# Shaping a nanobody against YjbR

The target is the YjbR protein from Actinomycetes: MITADDVRRVAMALPRTEEKIVRDRVTFRVGRIVYIGISPDETSMGFAFPKEERPALIAAEPEKFHMPRPSDERYNWVRVWLGAIDETEMRELVEDAWRMVVPKRLHSLPGRHATP

The starting nanobody, numbered sequentially along its chain: QLQLVETGGGLVKPGGSLRLSCVVSGFNFSYLFLAWVRQAPGKELEWVSSISNYLGTTYYEDSVKGRFTISTDNAKNTLYLQMSSLKPEDTAVYYCARGPYRRYGDLSRLDHWGQGTQVTVSS

Here is the predicted structure of the unmutated complex.
């Protein structure tokens, strides 16, 4: 089972990432832009993702992915159940969320992927 | 209704080059995660390459890295695979496919597939 500490380890290895606690939620951000947010009970992780593709992601795997709170629907944001993913998928989701919030020139540094 | 149509397959000599095209309709192309997958005769499906069109990132299976290049042209709604230094082991039916997010090596998330195009690398 993926934990908040597992997510923290991956996120904190990414350039320009800072951790901040907001209303009992562990978040990871670049500057003022949050790209990962863990629910207070640590069962769900929000991550930056194109909102235009959010319905397709949830429809493909509704047991894994779910809508954010209604107040967050206007943002590029979706949530995943941490109990439904493994470390490989968690790492990919965190890294891709980070790529949405940093300049493109940084995209190859943490995930110089010769292979999947 | 999403449709993917591959073209550009054919017979080519070892060391040769070929460019595959996949025209995609029925979706917002610039937000798609797109992949090339191949199946050699009698073999299982093998992931070849992927592109996250919304992030602009590309991924390659080890055996094709440096020889194949995946790209998109958003104006034409077209995914490409430029293949060079082709080897007999590259012989396969090549499919383009789409999934809702980046998933190299996990074909279960590819929910729309083209019909495939045959690539034959032979002397």
């Amino acid at each position: 089972m993926i934990t908040a500490d597992d997510v923290r380890r991956v996120a904190m290895a990414l350039p320009r990432t800072e951790e901040k606690i907001v209303r009992d939620r562990v978040t990871f951000r670049v500057g003022r832009i949050v790209y990962i947010g863990i629910s207070p009970d640590e069962t769900s992780m929000g991550f930056a993702f194109p909102k235009e593709e959010r319905p397709a992601l949830i429809a493909a795997e509704p047991e894994k992915f779910h809508m954010p709170r209604p107040s967050d629907e206007r943002y590029n944001w979706v949530r995943v159940w941490l109990g439904a993913i493994d470390e490989t998928e968690m790492r990919e989701l965190v890294e891709d969320a980070w790529r949405m919030v940093v300049p493109k020139r940084l995209h190859s540094l943490p995930g110089r992927h010769a292979t999947p | 209704q999403l449709q993917l149509v591959e073209t550009g397959g054919g017979l080519v000599k070892p060391g040769g080059s070929l460019r595959l095209s996949c025209v995609v309709s029925g979706f917002n192309f610039s937000y798609l995660f797109l992949a090339w997958v191949r199946q050699a005769p009698g073999k299982e499906l093998e992931w070849v390459s992927s592109i996250s069109n919304y992030l602009g990132t590309t991924y390659y299976e080890d055996s094709v890295k440096g020889r194949f290049t995946i790209s998109t042209d958003n104006a034409k709604n077209t995914l490409y695979l430029q293949m060079s230094s082709l080897k007999p082991e590259d012989t396969a039916v090549y499919y383009c496919a789409r999934g809702p997010y980046r998933r190299y090596g996990d074909l279960s998330r590819l929910d729309h597939w083209g019909q495939g195009t045959q690539v034959t690398v032979s002397s």

All structures and binding effects here are computed rather than measured, and may be mistaken.

## The CDR2 and CDR3 loops

What happens when the starting design, our reference, takes the mutations Y54L, L55G and G105Y? In CDR2, Y54 rests on target P50, and L55 lies against target D96, R99 and M100. G105, in CDR3, has no steady contact.

Result: The variant is predicted to destabilize the complex and is dropped. It cannot be placed reliably on the target, so any explanation is an inference. Glycine removes the leucine side chain and loosens the backbone, but the other mutations may share the blame.

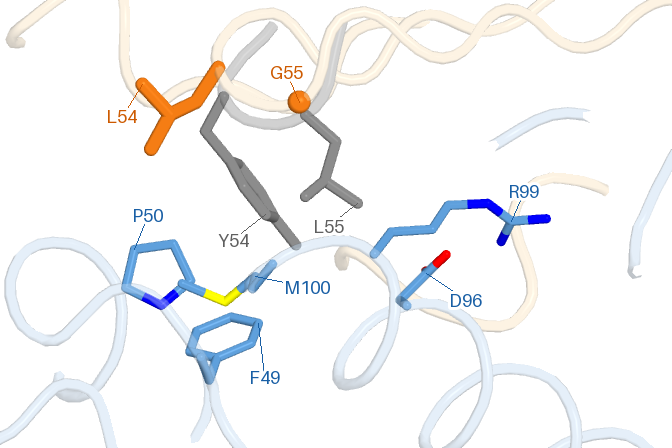
Binder L55G and Y54L, laid onto the reference pose near target F49, P50, D96, R99 and M100, with old side chains gray, new ones orange and target residues blue. The close-ups each come from a single predicted structure, whose polar contacts are dashed; only those that persist from model to model count as bonds in the text.

How does CDR3 respond to P100I, R103H and Y104F? Binder P100 touches target A56 and L57, R103 forms salt bridges with target E89 and E92, and Y104 grazes target E92 and H113.

Result: Together they are predicted to destabilize the complex, and the reference stays. No dependable structure emerges. Losing proline's restraint on the loop is one possible cause.

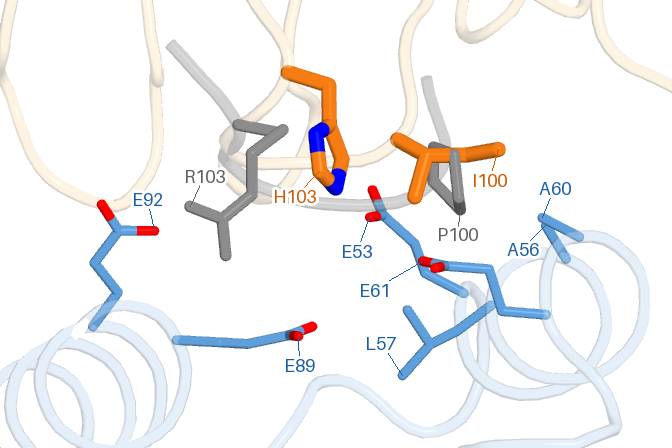
Binder P100I and R103H with target A56, L57, E89 and E92.

What about G56R with R103K? Binder G56, in CDR2, only brushes target K104, while R103 pairs with target E89 and E92.

Result: A less stable complex is predicted, so neither mutation is kept. The binding geometry is uncertain. Lysine preserves the charge at 103, while the new arginine might be repelled by target K104, but their effects cannot be separated.

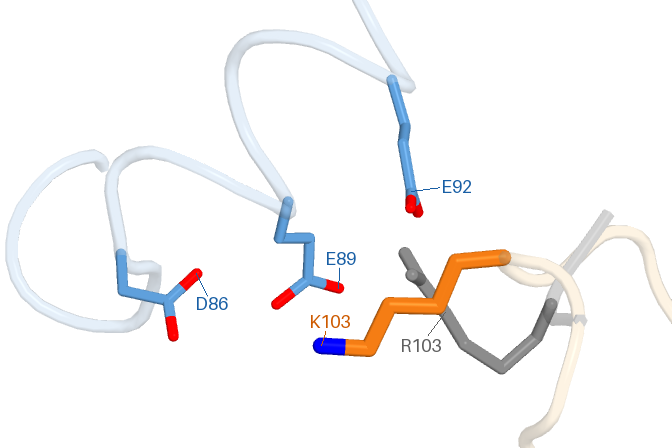
Binder R103K with target D86, E89 and E92.

What follows from L32W, R98P and R102L? Binder L32, in CDR1, makes glancing contact with target E53. In CDR3, R98 forms a salt bridge with that glutamate, and R102 forms one with target D96 while sitting near the like charge of target R99.

Result: This variant is predicted to destabilize the complex and is set aside. Its contacts are unresolved, though neither proline nor leucine can form a salt bridge, and proline may distort the base of CDR3.

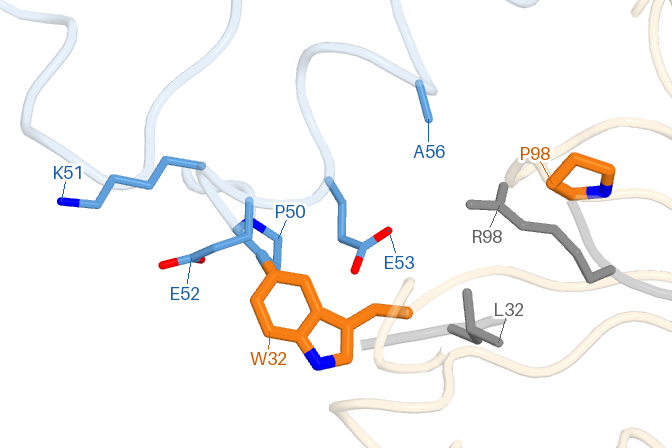
Binder L32W and R98P with target P50, E52, E53 and A56.

## Around target P50

What does Y54V do alone? It puts a small, branched side chain in place of the binder ring that lies on target P50.

Result: The mutation is predicted to destabilize the complex, so tyrosine stays. There is no trustworthy pose to inspect, but valine is plausibly too short to cover the proline as a flat aromatic ring can.

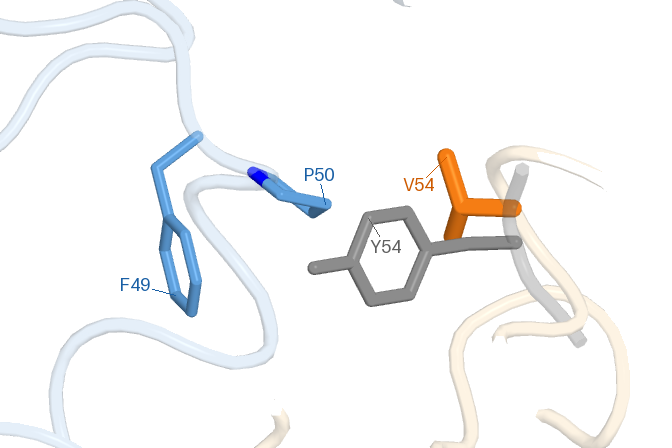
Binder Y54V with target F49 and P50.

And Y31H together with L55D? Binder Y31, in CDR1, leans on target P50 and E52, and L55 meets target D96, R99 and M100.

Result: Destabilization of the complex is predicted, with no clear placement, and the reference holds. Aspartate would bring a negative charge near target D96 and remove nonpolar contact with M100, although the histidine may matter too.

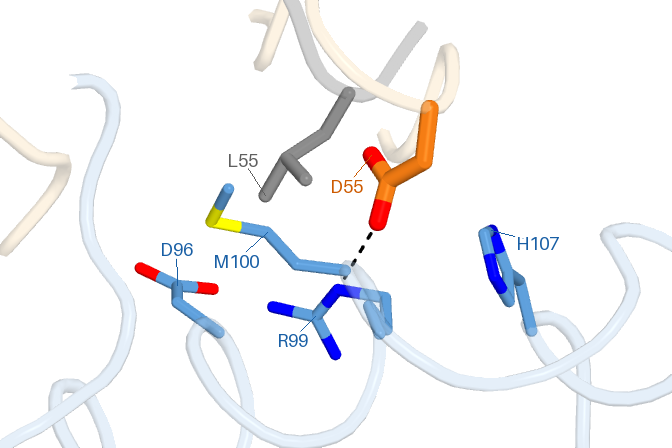
Binder L55D with target D96, R99, M100 and H107.

## The target's glutamates and their neighbors

How do the CDR3 mutations Y101W and R109H fare? Binder Y101 sits among target F49, L57 and L93 and hydrogen-bonds to E89. Binder R109 forms salt bridges with target E61 and E89, close to the positive K64.

Result: Predicted stability is about the same, and the reference is retained. Binder W101 contacts target F49, E89 and L93, and H109 hydrogen-bonds to target E61. Each replacement may do enough of the old job, or their effects may cancel.

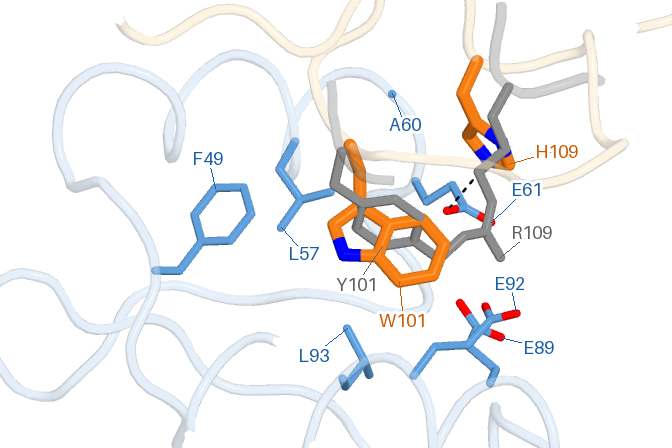
Binder Y101W and R109H with target F49, L57, E61, E89 and L93.

What would you expect of Y31E with R103S? Binder Y31 lies against target P50 and E52, and R103 pairs with target E89 and E92.

Result: The pair is predicted to destabilize the complex and is discarded. The modelled position is unreliable, but a glutamate at 31 could be repelled by target E52 and E53. Serine's share cannot be read from this variant.

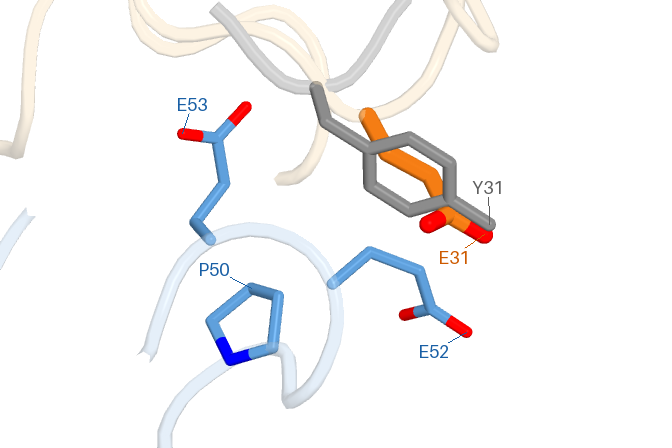
Binder Y31E with target P50, E52 and E53.

What if the only mutation is R109Q? This neutralizes the binder residue that bridges to target E61 and E89 beside K64.

Result: The complex is predicted to be about as stable as before, so the reference stands. Glutamine touches and hydrogen-bonds to target E61, as histidine does. A neutral polar contact seems sufficient, perhaps because losing the salt bridges also relieves repulsion from target K64.

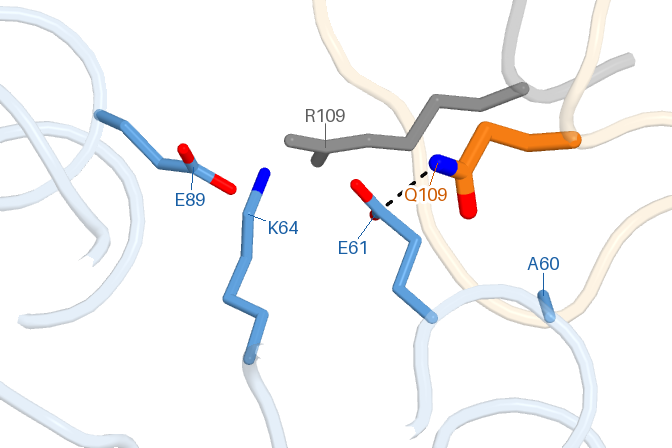
Binder R109Q with target A60, E61, K64 and E89.

## The surface around target F49

Where does Y54W with R103S lead? Binder Y54 covers target P50, and R103 holds its salt bridges to target E89 and E92.

Result: This variant is predicted to stabilize the complex greatly and becomes the reference. W54 reaches target F49 and M100 as well as P50, while S103 has no steady partner. The pose shifts: binder Y101 now touches and hydrogen-bonds to target D96, and R102 gains a salt bridge to target E89. Binder P100 leaves target L57, and R109 parts from target E89 and K64. The larger ring probably covers the hydrophobic patch more fully, but serine may also help by letting CDR3 resettle.

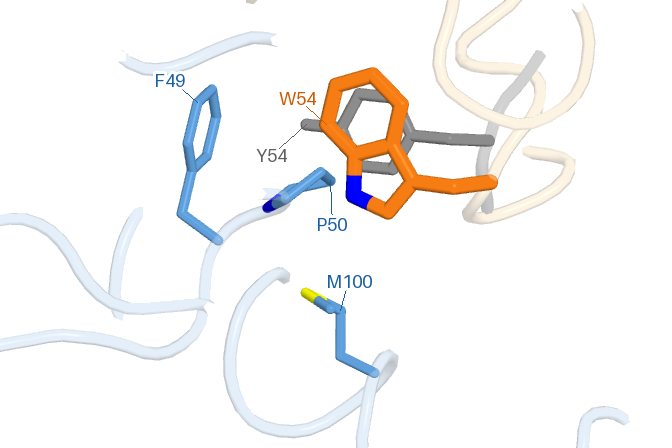
Binder Y54W with target F49, P50 and M100.

On this new reference, what do Y31K, R98K and P100L do? Binder Y31 contacts target P50 and E52, R98 pairs with target E53, and P100 now touches target A60.

Result: They are predicted to destabilize the complex severely, and none is carried forward. With no reliable pose, the cause is open. Lysines near glutamates look reasonable, yet charge alone may not make up for altered side-chain geometry and a lost proline.

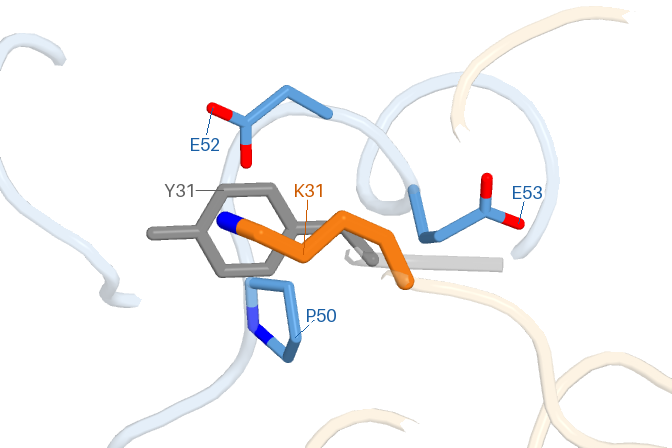
Binder Y31K with target P50, E52 and E53.

What is the effect of Y101L alone? This CDR3 tyrosine nestles against target F49, L57, L93 and D96, and hydrogen-bonds to D96.

Result: A large destabilization of the complex is predicted, so Y101 remains. The new contacts cannot be established. Leucine is hydrophobic but lacks both the broad ring and the hydroxyl, which suggests that the site needs more than a greasy side chain.

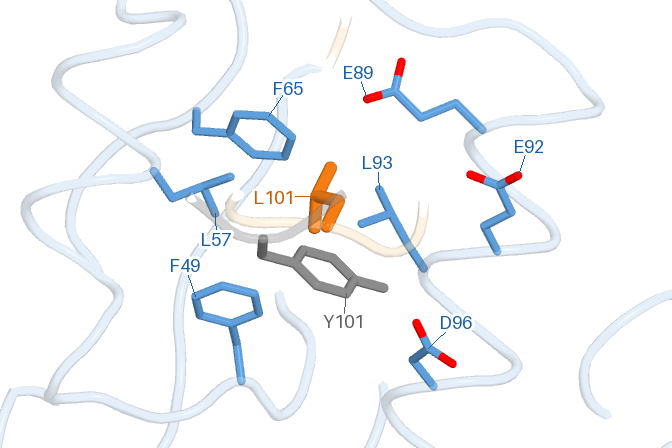
Binder Y101L with target F49, L57, L93 and D96.

What happens if N28D accompanies the reversions W54Y and S103R? Binder N28, in CDR1, skims target E52, W54 spans target F49, P50 and M100, and S103 has no lasting contact.

Result: The variant is predicted to destabilize the complex sharply, gives no settled pose and is dropped. Undoing the earlier gain is a likely cause, and aspartate near target E52 may add repulsion.

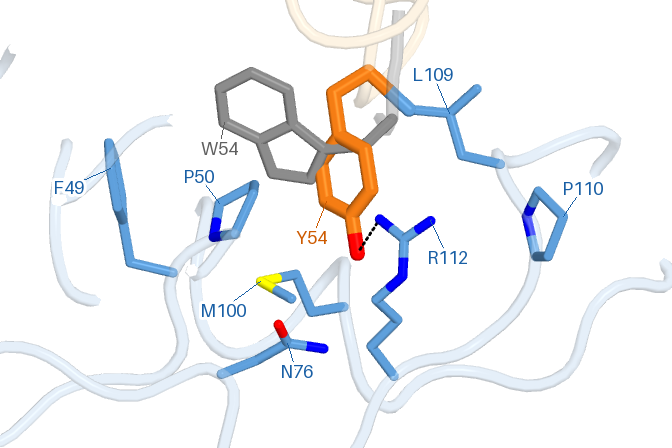
Binder W54Y with target F49, P50 and M100.

## CDR1 and target E52

How does Y31V fare by itself? The binder tyrosine still lies against target P50 and E52.

Result: Valine is predicted to stabilize the complex by a wide margin, making this the new reference. V31 touches target P50 and E53. Binder F27 and N28 now settle against target E52, N28 with a hydrogen bond, while binder Y104 loses a hydrogen bond to target E92. A compact nonpolar residue apparently lets the rest of CDR1 come closer. Histidine, glutamate and lysine are all longer and more polar, though they appear here only alongside other mutations.

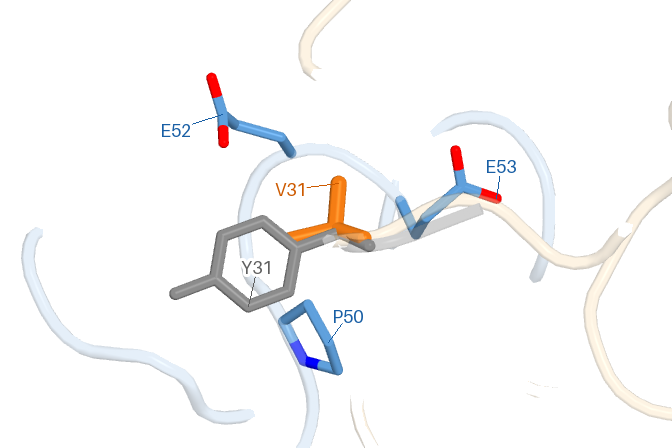
Binder Y31V with target P50, E52 and E53.

## CDR3 between target E61 and D96

What comes of S103H, G105R and L110F in CDR3? Binder S103 and L110 have no steady partners, and G105 only grazes target P116.

Result: The combination is predicted to stabilize the complex and becomes the reference. H103 touches and hydrogen-bonds to target E61, while R105 and F110 make no steady contact. Binder R102 gains contact with target F65 and L93, and R109 trades its salt bridge with target E61 for a hydrogen bond to the backbone of target A60. Binder P100 and Y101 lose touch with target A60 and L57, respectively. The histidine's bond is the most visible explanation, but the other mutations may help shape the loop.

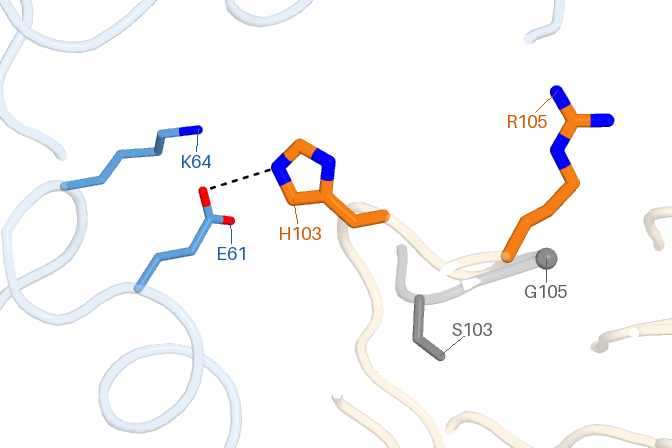
Binder S103H and G105R with target E61 and K64.

What does Y101R do here? The binder tyrosine contacts target F49, L93 and D96, with a hydrogen bond to D96.

Result: Arginine is predicted to destabilize the complex, and tyrosine is kept. R101 forms salt bridges with target E92 and D96 but gives up F49 and L93. Binder L55 loses target R99 and M100. Binder R102 leaves target L93 and pairs with target E61, near the like charge of K64. The added salt bridges seem not to repay the lost hydrophobic contact.

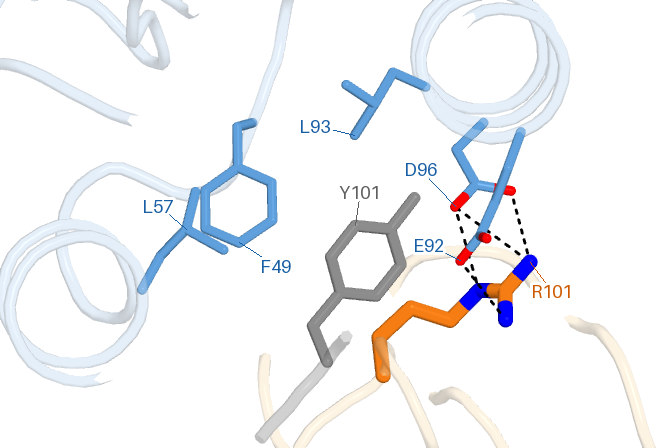
Binder Y101R with target F49, L57, E92, L93 and D96.

## The whole interface

The best design carries Y31V, Y54W, R103H, G105R and L110F, and is predicted to form a far more stable complex than the start, with a confidently modelled interface: QLQLVETGGGLVKPGGSLRLSCVVSGFNFSVLFLAWVRQAPGKELEWVSSISNWLGTTYYEDSVKGRFTISTDNAKNTLYLQMSSLKPEDTAVYYCARGPYRHYRDLSRFDHWGQGTQVTVSS

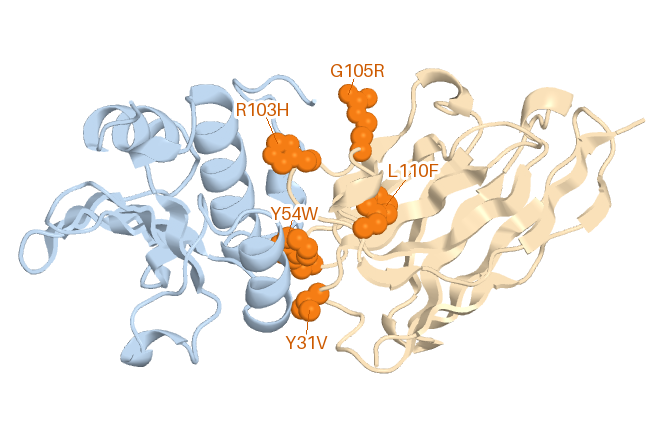
The whole final complex, with the target pale blue, the binder pale orange and side chains that differ from the start as orange spheres.

What does this target want from a binder? The predictions favor aromatic residues on its hydrophobic surface: tryptophan at binder position 54 over target F49, P50 and M100, and tyrosine at 101 against target F49 and L93, hydrogen-bonded to D96. Tryptophan at 101 also appears tolerated in the starting design, when paired with R109H. Binder L55 extends the cover over target M100, and a small nonpolar residue at 31 seems to let binder F27 and N28 reach target E52.

Around this core, the favored design gives the target's glutamates positive or hydrogen-bonding partners: binder R98 for E53, R102 for E89 and E92, and H103 for E61. Binder positions 103 and 109 do not appear to need arginine.

The predictions disfavor shrinking position 54 to valine and replacing the ring at 101 with leucine or arginine, even when new salt bridges form. Less certainly, since the evidence comes from combined mutations, they argue against acidic residues at binder positions 28, 31 and 55, and against replacing binder R98 or P100.